# Tuning a minibinder against a YozE SAM-like domain

A phenylalanine on one of the target's helices offers its aromatic ring to the binder, amid a patch of other nonpolar side chains bordered by loops. The target is a YozE SAM-like domain-containing protein from Bacillota, possibly just one domain of it, and its partner is a helical minibinder of 94 residues.

Target sequence: MPGTPIPWTFKTWIANFKGVNLPIGDLADDIMSDPDFPEVDSFNAIHDYLYEKASHPNVMETFILAWNFYQASK

Starting design: SKLNKIFEIQRKIFNALERFRQEVKEIIEKEGDKLSPEEIMKKIKEKYEEVKKVSPEAGQLLEAVLKIMSERGPSPENLLEFLKTLDEVIKMFQ

Predicted starting complex, target first:
Amino acid sequence: MPGTPIPWTFKTWIANFKGVNLPIGDLADDIMSDPDFPEVDSFNAIHDYLYEKASHPNVMETFILAWNFYQASK
Amino acid sequence: SKLNKIFEIQRKIFNALERFRQEVKEIIEKEGDKLSPEEIMKKIKEKYEEVKKVSPEAGQLLEAVLKIMSERGPSPENLLEFLKTLDEVIKMFQ
Repeated sequence: MPGTPIPWTFKTWIANFKGVNLPIGDLADDIMSDPDFPEVDSFNAIHDYLYEKASHPNVMETFILAWNFYQASK
Repeated sequence: SKLNKIFEIQRKIFNALERFRQEVKEIIEKEGDKLSPEEIMKKIKEKYEEVKKVSPEAGQLLEAVLKIMSERGPSPENLLEFLKTLDEVIKMFQ
């Protein structure tokens, strides 16, 4: 079947970076191993989750960059 | 020093990605009227293999990006979005 768009969420999109030896890959590994990670495709929901989890500042920085990347690629 | 080594690795990633972006742009601009999107994607993948040789980290990142693009299918629109995606990837290393 040609050309059908894939309905990504941030979580399903970031899974493509599992195992990459860079901060985005570390983020992907953490997200995919976290059963409580928000399934909703919402910057604010994920941001609030990471903030409330008291994530290391580099995790939040990486998320913000990854989100911009996700928006450009979808 | 350890700090200098970290900057050196990041600079190598940036340079490899910037060279790759320029080569992809040239392929699209010079051959976009002559080749199908599928043929252009094959040339892009050949350039990606060159990146892996000079920067394993850049190669891993591009492998993920190319998988994302391939799932959307080859089309003129998706090739242009690929260039936009490369711009964002490179910003991560500025």

At the start, binder helix 3 lays Leu61, Ala64 and Ile68 against that ring, target Phe17, while helix 4 covers target Leu22, Ile24 and Phe69. Nothing here is measured in a lab: every structure and outcome comes from a computational model.

## Trial 1: Lys84 to Thr

Changing binder Lys84 to Thr is predicted to be harmless, but brings no gain and is not kept. The lysine on helix 4 has no lasting contact with the target, and threonine only grazes target Ala72.

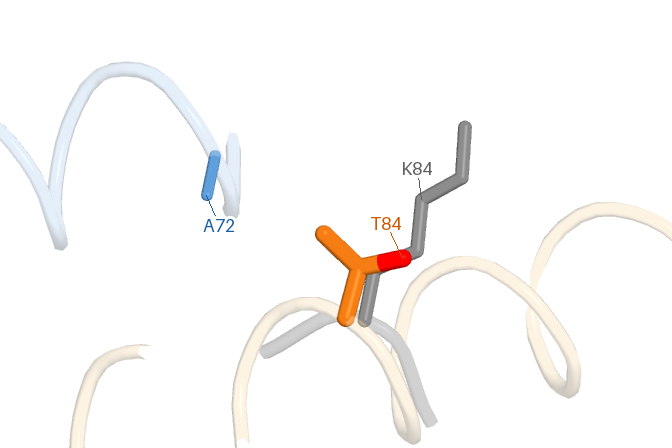
Lys84 to Thr beside target Ala72, with the old side chain gray, the new one orange and the target blue. In every panel, a dashed line is a polar contact in that particular model; the text goes by what most predictions agree on, which may be fewer bonds.

## Trial 2: Met92 to Leu

With Met92 to Leu, the design is less likely to bind, by the model. The helix 4 methionine rests against target Ile24, whereas the leucine variant cannot be placed with confidence. A flexible, unbranched chain may fit this version of the interface better, and methionine stays.

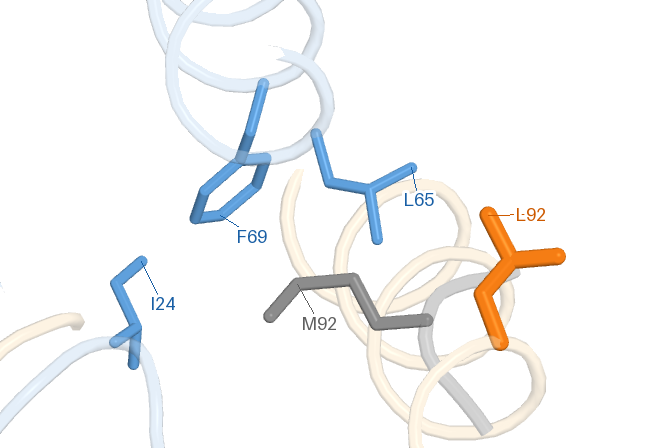
Met92 to Leu, with target Ile24, Leu65 and Phe69.

## Trial 3: Arg72 to Gly

Arg72 to Gly is predicted to be harmful. From helix 3, the arginine hydrogen-bonds to the backbone of target Ser73, and the variant has no reliable docked arrangement. Glycine removes the donor group and may also loosen the helix, so either effect could be responsible.

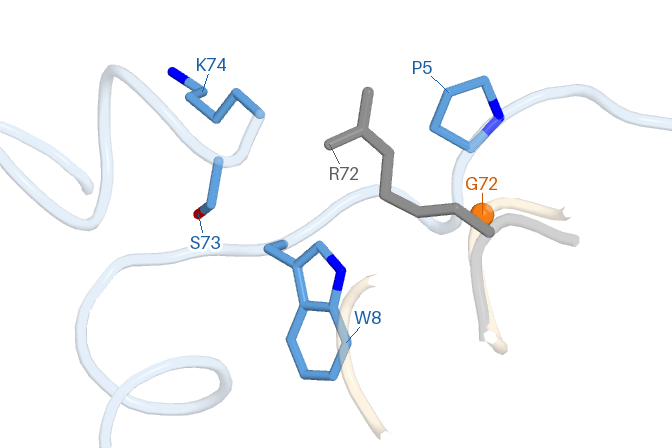
Arg72 to Gly, with target Pro5, Trp8, Ser73 and Lys74.

## Trial 4: Glu81 to His

The model rates the design more likely to bind after Glu81 to His. Glutamate on helix 4 merely brushes target Ala72. Histidine sits against target Ser73 and hydrogen-bonds to the backbone of Ala72, Ser73 and Lys74. Its ring can donate as well as accept hydrogen bonds, which probably suits the exposed backbone where this target helix ends. This becomes the best design so far.

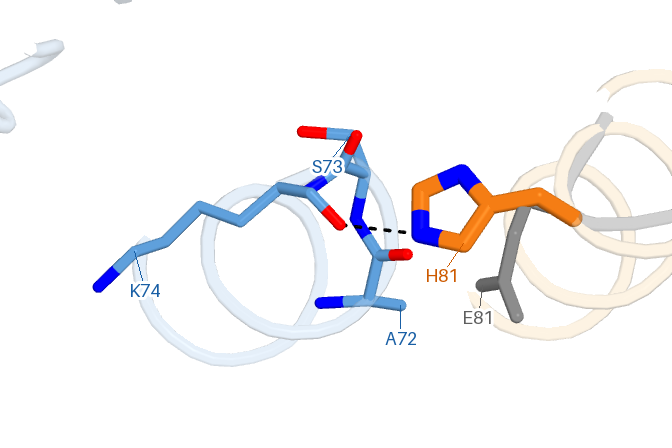
Glu81 to His, with target Ala72, Ser73 and Lys74.

## Trial 5: Lys67 to Asp

Lys67 to Asp makes binding less likely, by the model, than for the best design so far. The light touch of this helix 3 position on target Asn16 disappears, as does the bond from binder His81 to target Ser73. Aspartate is short, oppositely charged and a poor helix former, any of which might shift the fit.

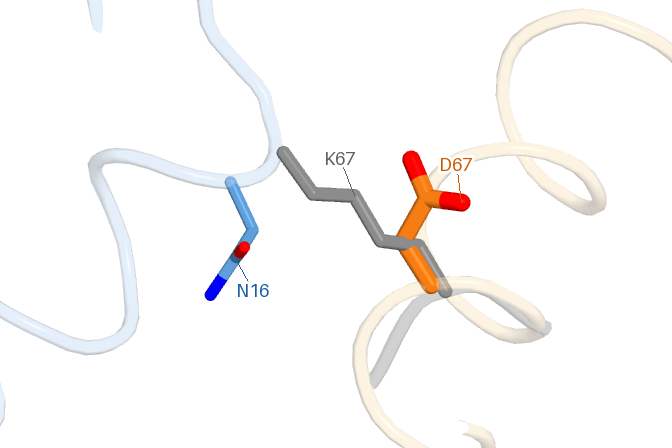
Lys67 to Asp, with target Asn16.

## Trial 6: Phe93 to Tyr

The prediction for Phe93 to Tyr is that it does harm. The helix 4 ring keeps target Leu22 and adds Pro23, and binder Met92 reaches target Leu65. However, binder His81 settles against target Ala72 and loses its bonds to Ser73 and Lys74. Accommodating the hydroxyl may displace the helix at the expense of those distant bonds.

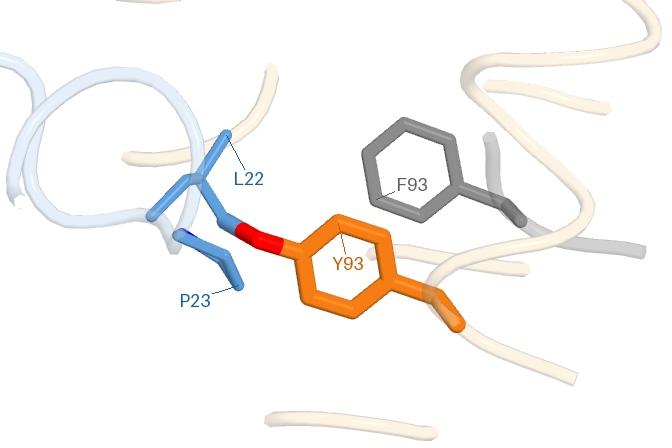
Phe93 to Tyr, with target Leu22 and Pro23.

## Trial 7: Glu23 to Gln

After Glu23 to Gln, the design is about as likely to bind as before, by the model. Neither side chain on helix 1 engages the target. Binder Glu71 leaves target Trp8 at no evident cost, and the mutation is not carried forward.

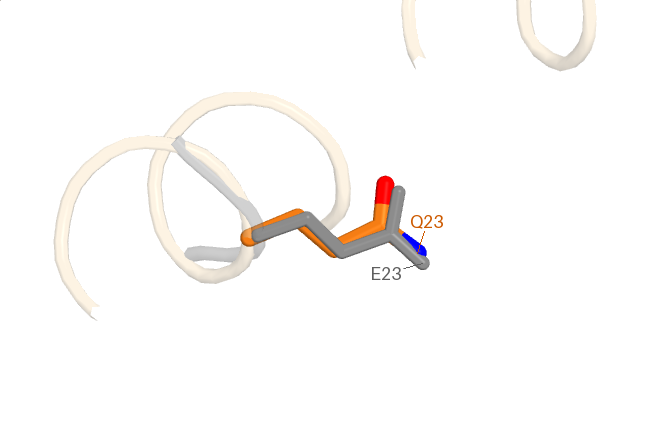
Glu23 to Gln, with no target residue near enough to draw.

## Trial 8: Ala64 to Leu

Ala64 to Leu is predicted to be very harmful. Alanine on helix 3 lies directly against target Phe17, and with leucine the model finds no convincing complex. The ring probably leaves room for little more than a methyl group.

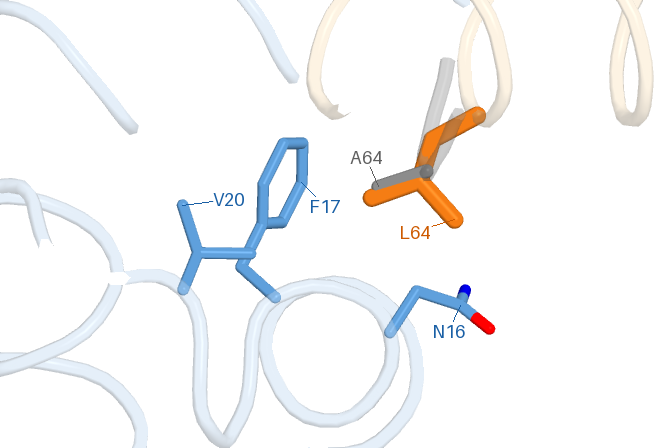
Ala64 to Leu, with target Asn16, Phe17 and Val20.

## Trial 9: Glu88 to Gly

Glu88 to Gly is predicted to be very helpful. Glutamate on helix 4 presses against target Phe69 and Ala72, which glycine only skims. Binder Ile13 now meets target Leu22, and binder Leu61 meets target Val20. Meanwhile binder Arg72 loses its bond to target Ser73 and its packing on Lys74, and binder His81 its bond to target Ala72.

A plausible reading is that removing a charged group from a nonpolar surface lets the proteins settle together, outweighing those losses. Gly88 joins His81 in the best design so far.

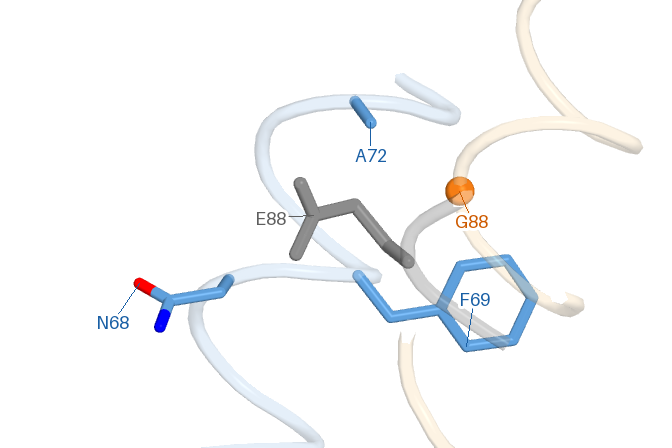
Glu88 to Gly, with target Asn68, Phe69 and Ala72.

## Trial 10: Val89 to Tyr

By the model, Val89 to Tyr leaves the design far less likely to bind. Valine on helix 4 contacts target Phe69, but tyrosine lies against Leu22 and Ile24 instead. Binder His81 loses its bond to target Ser73 and binder Thr85 its packing there, although Arg72 regains its bond. The large ring seems to force a different seating.

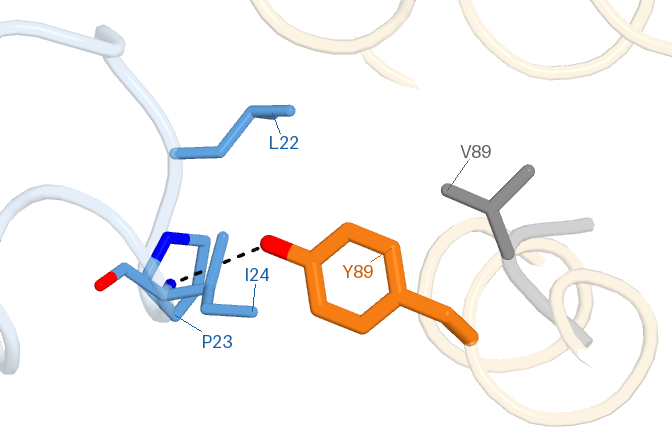
Val89 to Tyr, with the old binder laid onto the new pose beside target Leu22, Pro23 and Ile24.

## Trial 11: Glu57 to Ile

Mutating Glu57 to Ile is strongly harmful in the prediction. Both side chains reach target Leu22 from helix 3, but the contacts of binder Ile13 with target Leu22 and binder Leu61 with target Val20 vanish. This position may prefer a polar residue, though the contacts do not explain so large a drop.

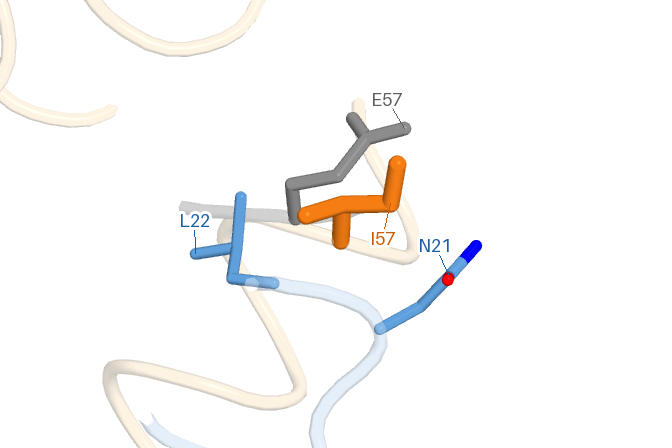
Glu57 to Ile, with target Asn21 and Leu22.

## Trial 12: Leu61 to Ala

With Leu61 to Ala, the model finds binding much less likely. This helix 3 leucine spans target Phe17, Val20 and Leu22, and the alanine variant yields no trustworthy pose. Shortening it presumably opens a gap in the middle of the hydrophobic interface.

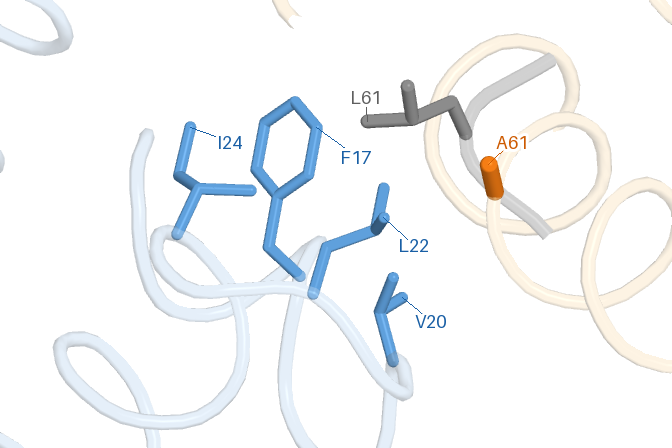
Leu61 to Ala, with target Phe17, Val20, Leu22 and Ile24.

## Trial 13: Val89 to Ala

Val89 to Ala is predicted to be helpful. Alanine still touches target Phe69, and binder Arg72 recovers its bond to target Ser73. Binder Ile13, Gln60 and Leu61 give up target Leu22, Gly19 and Val20, respectively. Alanine outranks valine and valine outranks tyrosine, suggesting that space over Phe69 is tight. The best design so far now carries His81, Gly88 and Ala89.

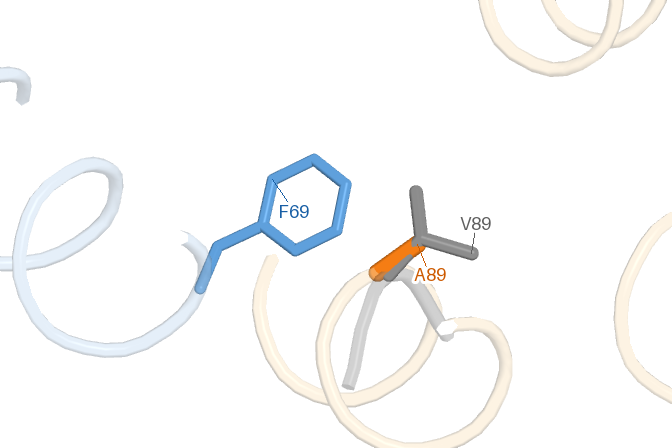
Val89 to Ala, with target Phe69.

## Trial 14: Ile9 to Arg

Ile9 to Arg leaves the modelled chance of binding essentially unchanged. Isoleucine on helix 1 has no stable target contact, while arginine reaches the backbone of target Asn21. Binder Gln60 regains its bond to target Gly19, but binder Arg72 loses its bond to target Lys74. These changes may offset each other, and the mutation is set aside.

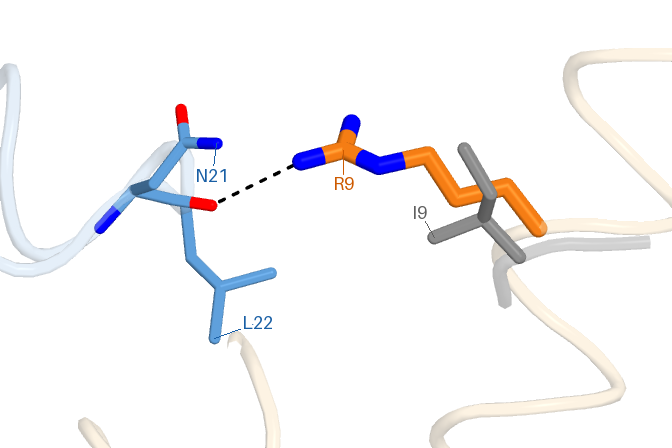
Ile9 to Arg, with target Asn21 and Leu22.

## Trial 15: Phe93 to Asn

For Phe93 to Asn, the predicted effect is severely harmful. Phenylalanine covers target Leu22, and with a small polar amide in its place the binder cannot be confidently docked. Together with the tyrosine result, this suggests a preference for a wholly nonpolar side chain.

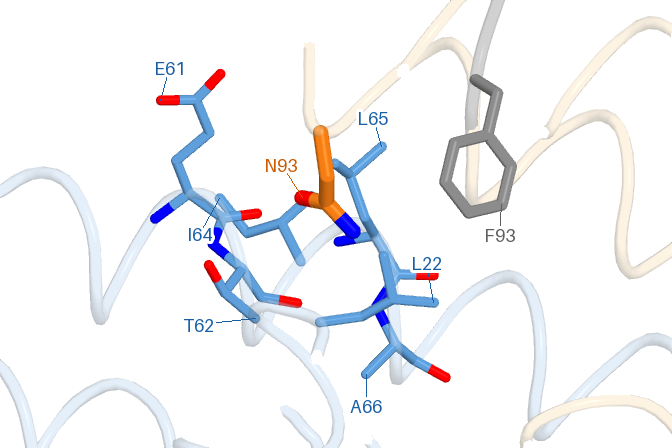
Phe93 to Asn, with the variant laid onto the earlier design's pose near target residues including Leu22, Thr62 and Leu65.

## Trial 16: Met92 to Leu

Made in the best design so far, Met92 to Leu is predicted to be harmless. Methionine now contacts target Ile24, Leu65 and Phe69. Leucine keeps Leu65 and Phe69, while binder Arg72 loses its bond to target Ser73. The same mutation is harmful in trial 2, so the intervening changes apparently make the interface more tolerant. Methionine is retained.

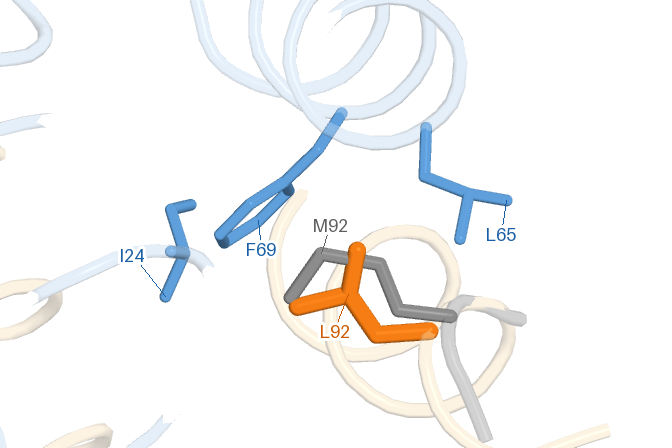
Met92 to Leu, with target Ile24, Leu65 and Phe69.

## Trial 17: Ser55 to Asn

Ser55 to Asn makes the design neither more nor less likely to bind, by the model. This binder loop position forms no persistent target contact with either residue. Binder Glu57 picks up target Asn21 and binder Arg72 drops its bond to target Ser73. Serine stays.

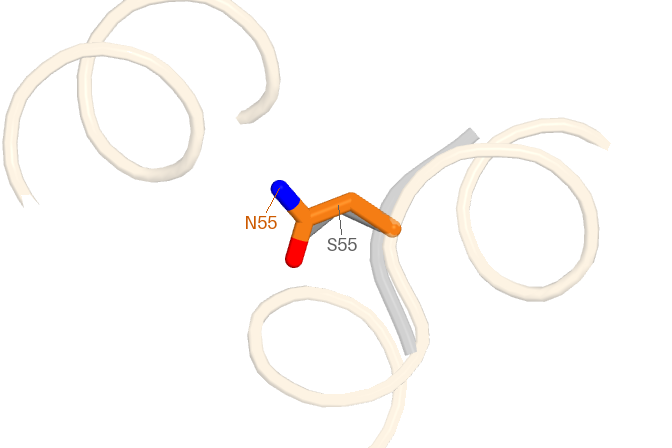
Ser55 to Asn, with no target residue close enough to show.

## Trial 18: Lys91 to Gly

The model treats Lys91 to Gly as harmless. Neither residue holds a contact with the target, and helix 4 appears to tolerate glycine here. With nothing gained, the mutation is not kept.

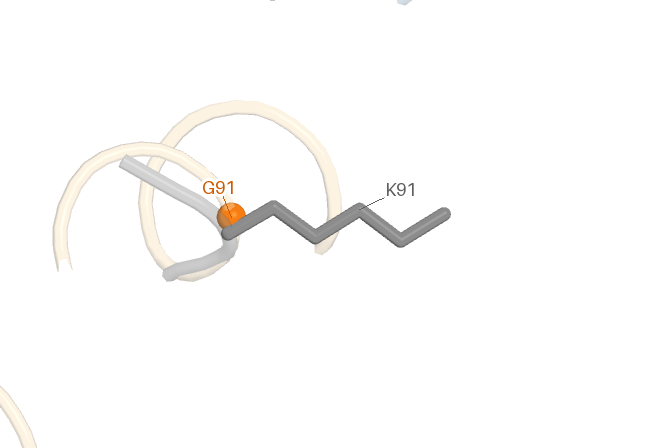
Lys91 to Gly, with no target residue within drawing range.

## The resulting design

The best design overall comes from trial 13 and combines Glu81 to His, Glu88 to Gly and Val89 to Ala, all on helix 4. By the model, it is far more likely to bind than the start, and its interface is predicted with confidence.

Final sequence: SKLNKIFEIQRKIFNALERFRQEVKEIIEKEGDKLSPEEIMKKIKEKYEEVKKVSPEAGQLLEAVLKIMSERGPSPENLLHFLKTLDGAIKMFQ

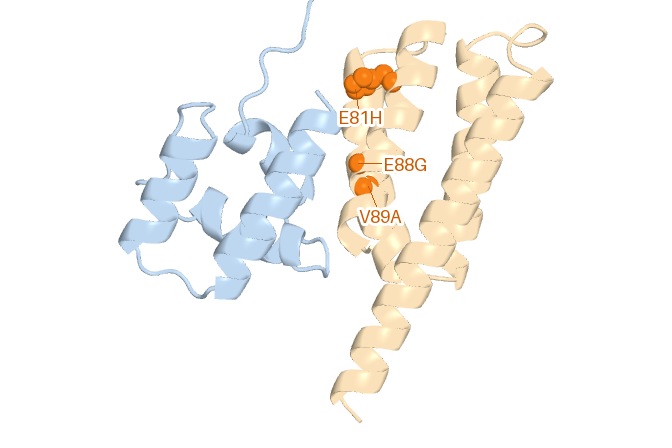
The whole final complex, with the target pale blue, the binder pale orange and side chains that differ from the start as orange spheres.

## What this target wants from a binder

The predictions favor a close hydrophobic fit, with binder Leu61 across target Phe17 and Leu22, binder Phe93 on Leu22, and methionine at binder position 92 against target Leu65 and Phe69. Leucine serves equally at 92 in the final design. Opposite the target's rings they favor small binder residues: Ala64 at Phe17, and Gly88 and Ala89 at Phe69. At the edge, they favor binder His81 and Arg72 as hydrogen-bond partners for the backbone of target Ser73 and Lys74.

On the binder, the predictions argue against bulk at 64 or 89, glutamate at 88, polar groups at 93, and cutting back Leu61 or Arg72. Isoleucine at 57 and aspartate at 67 are also disfavored, for less certain reasons.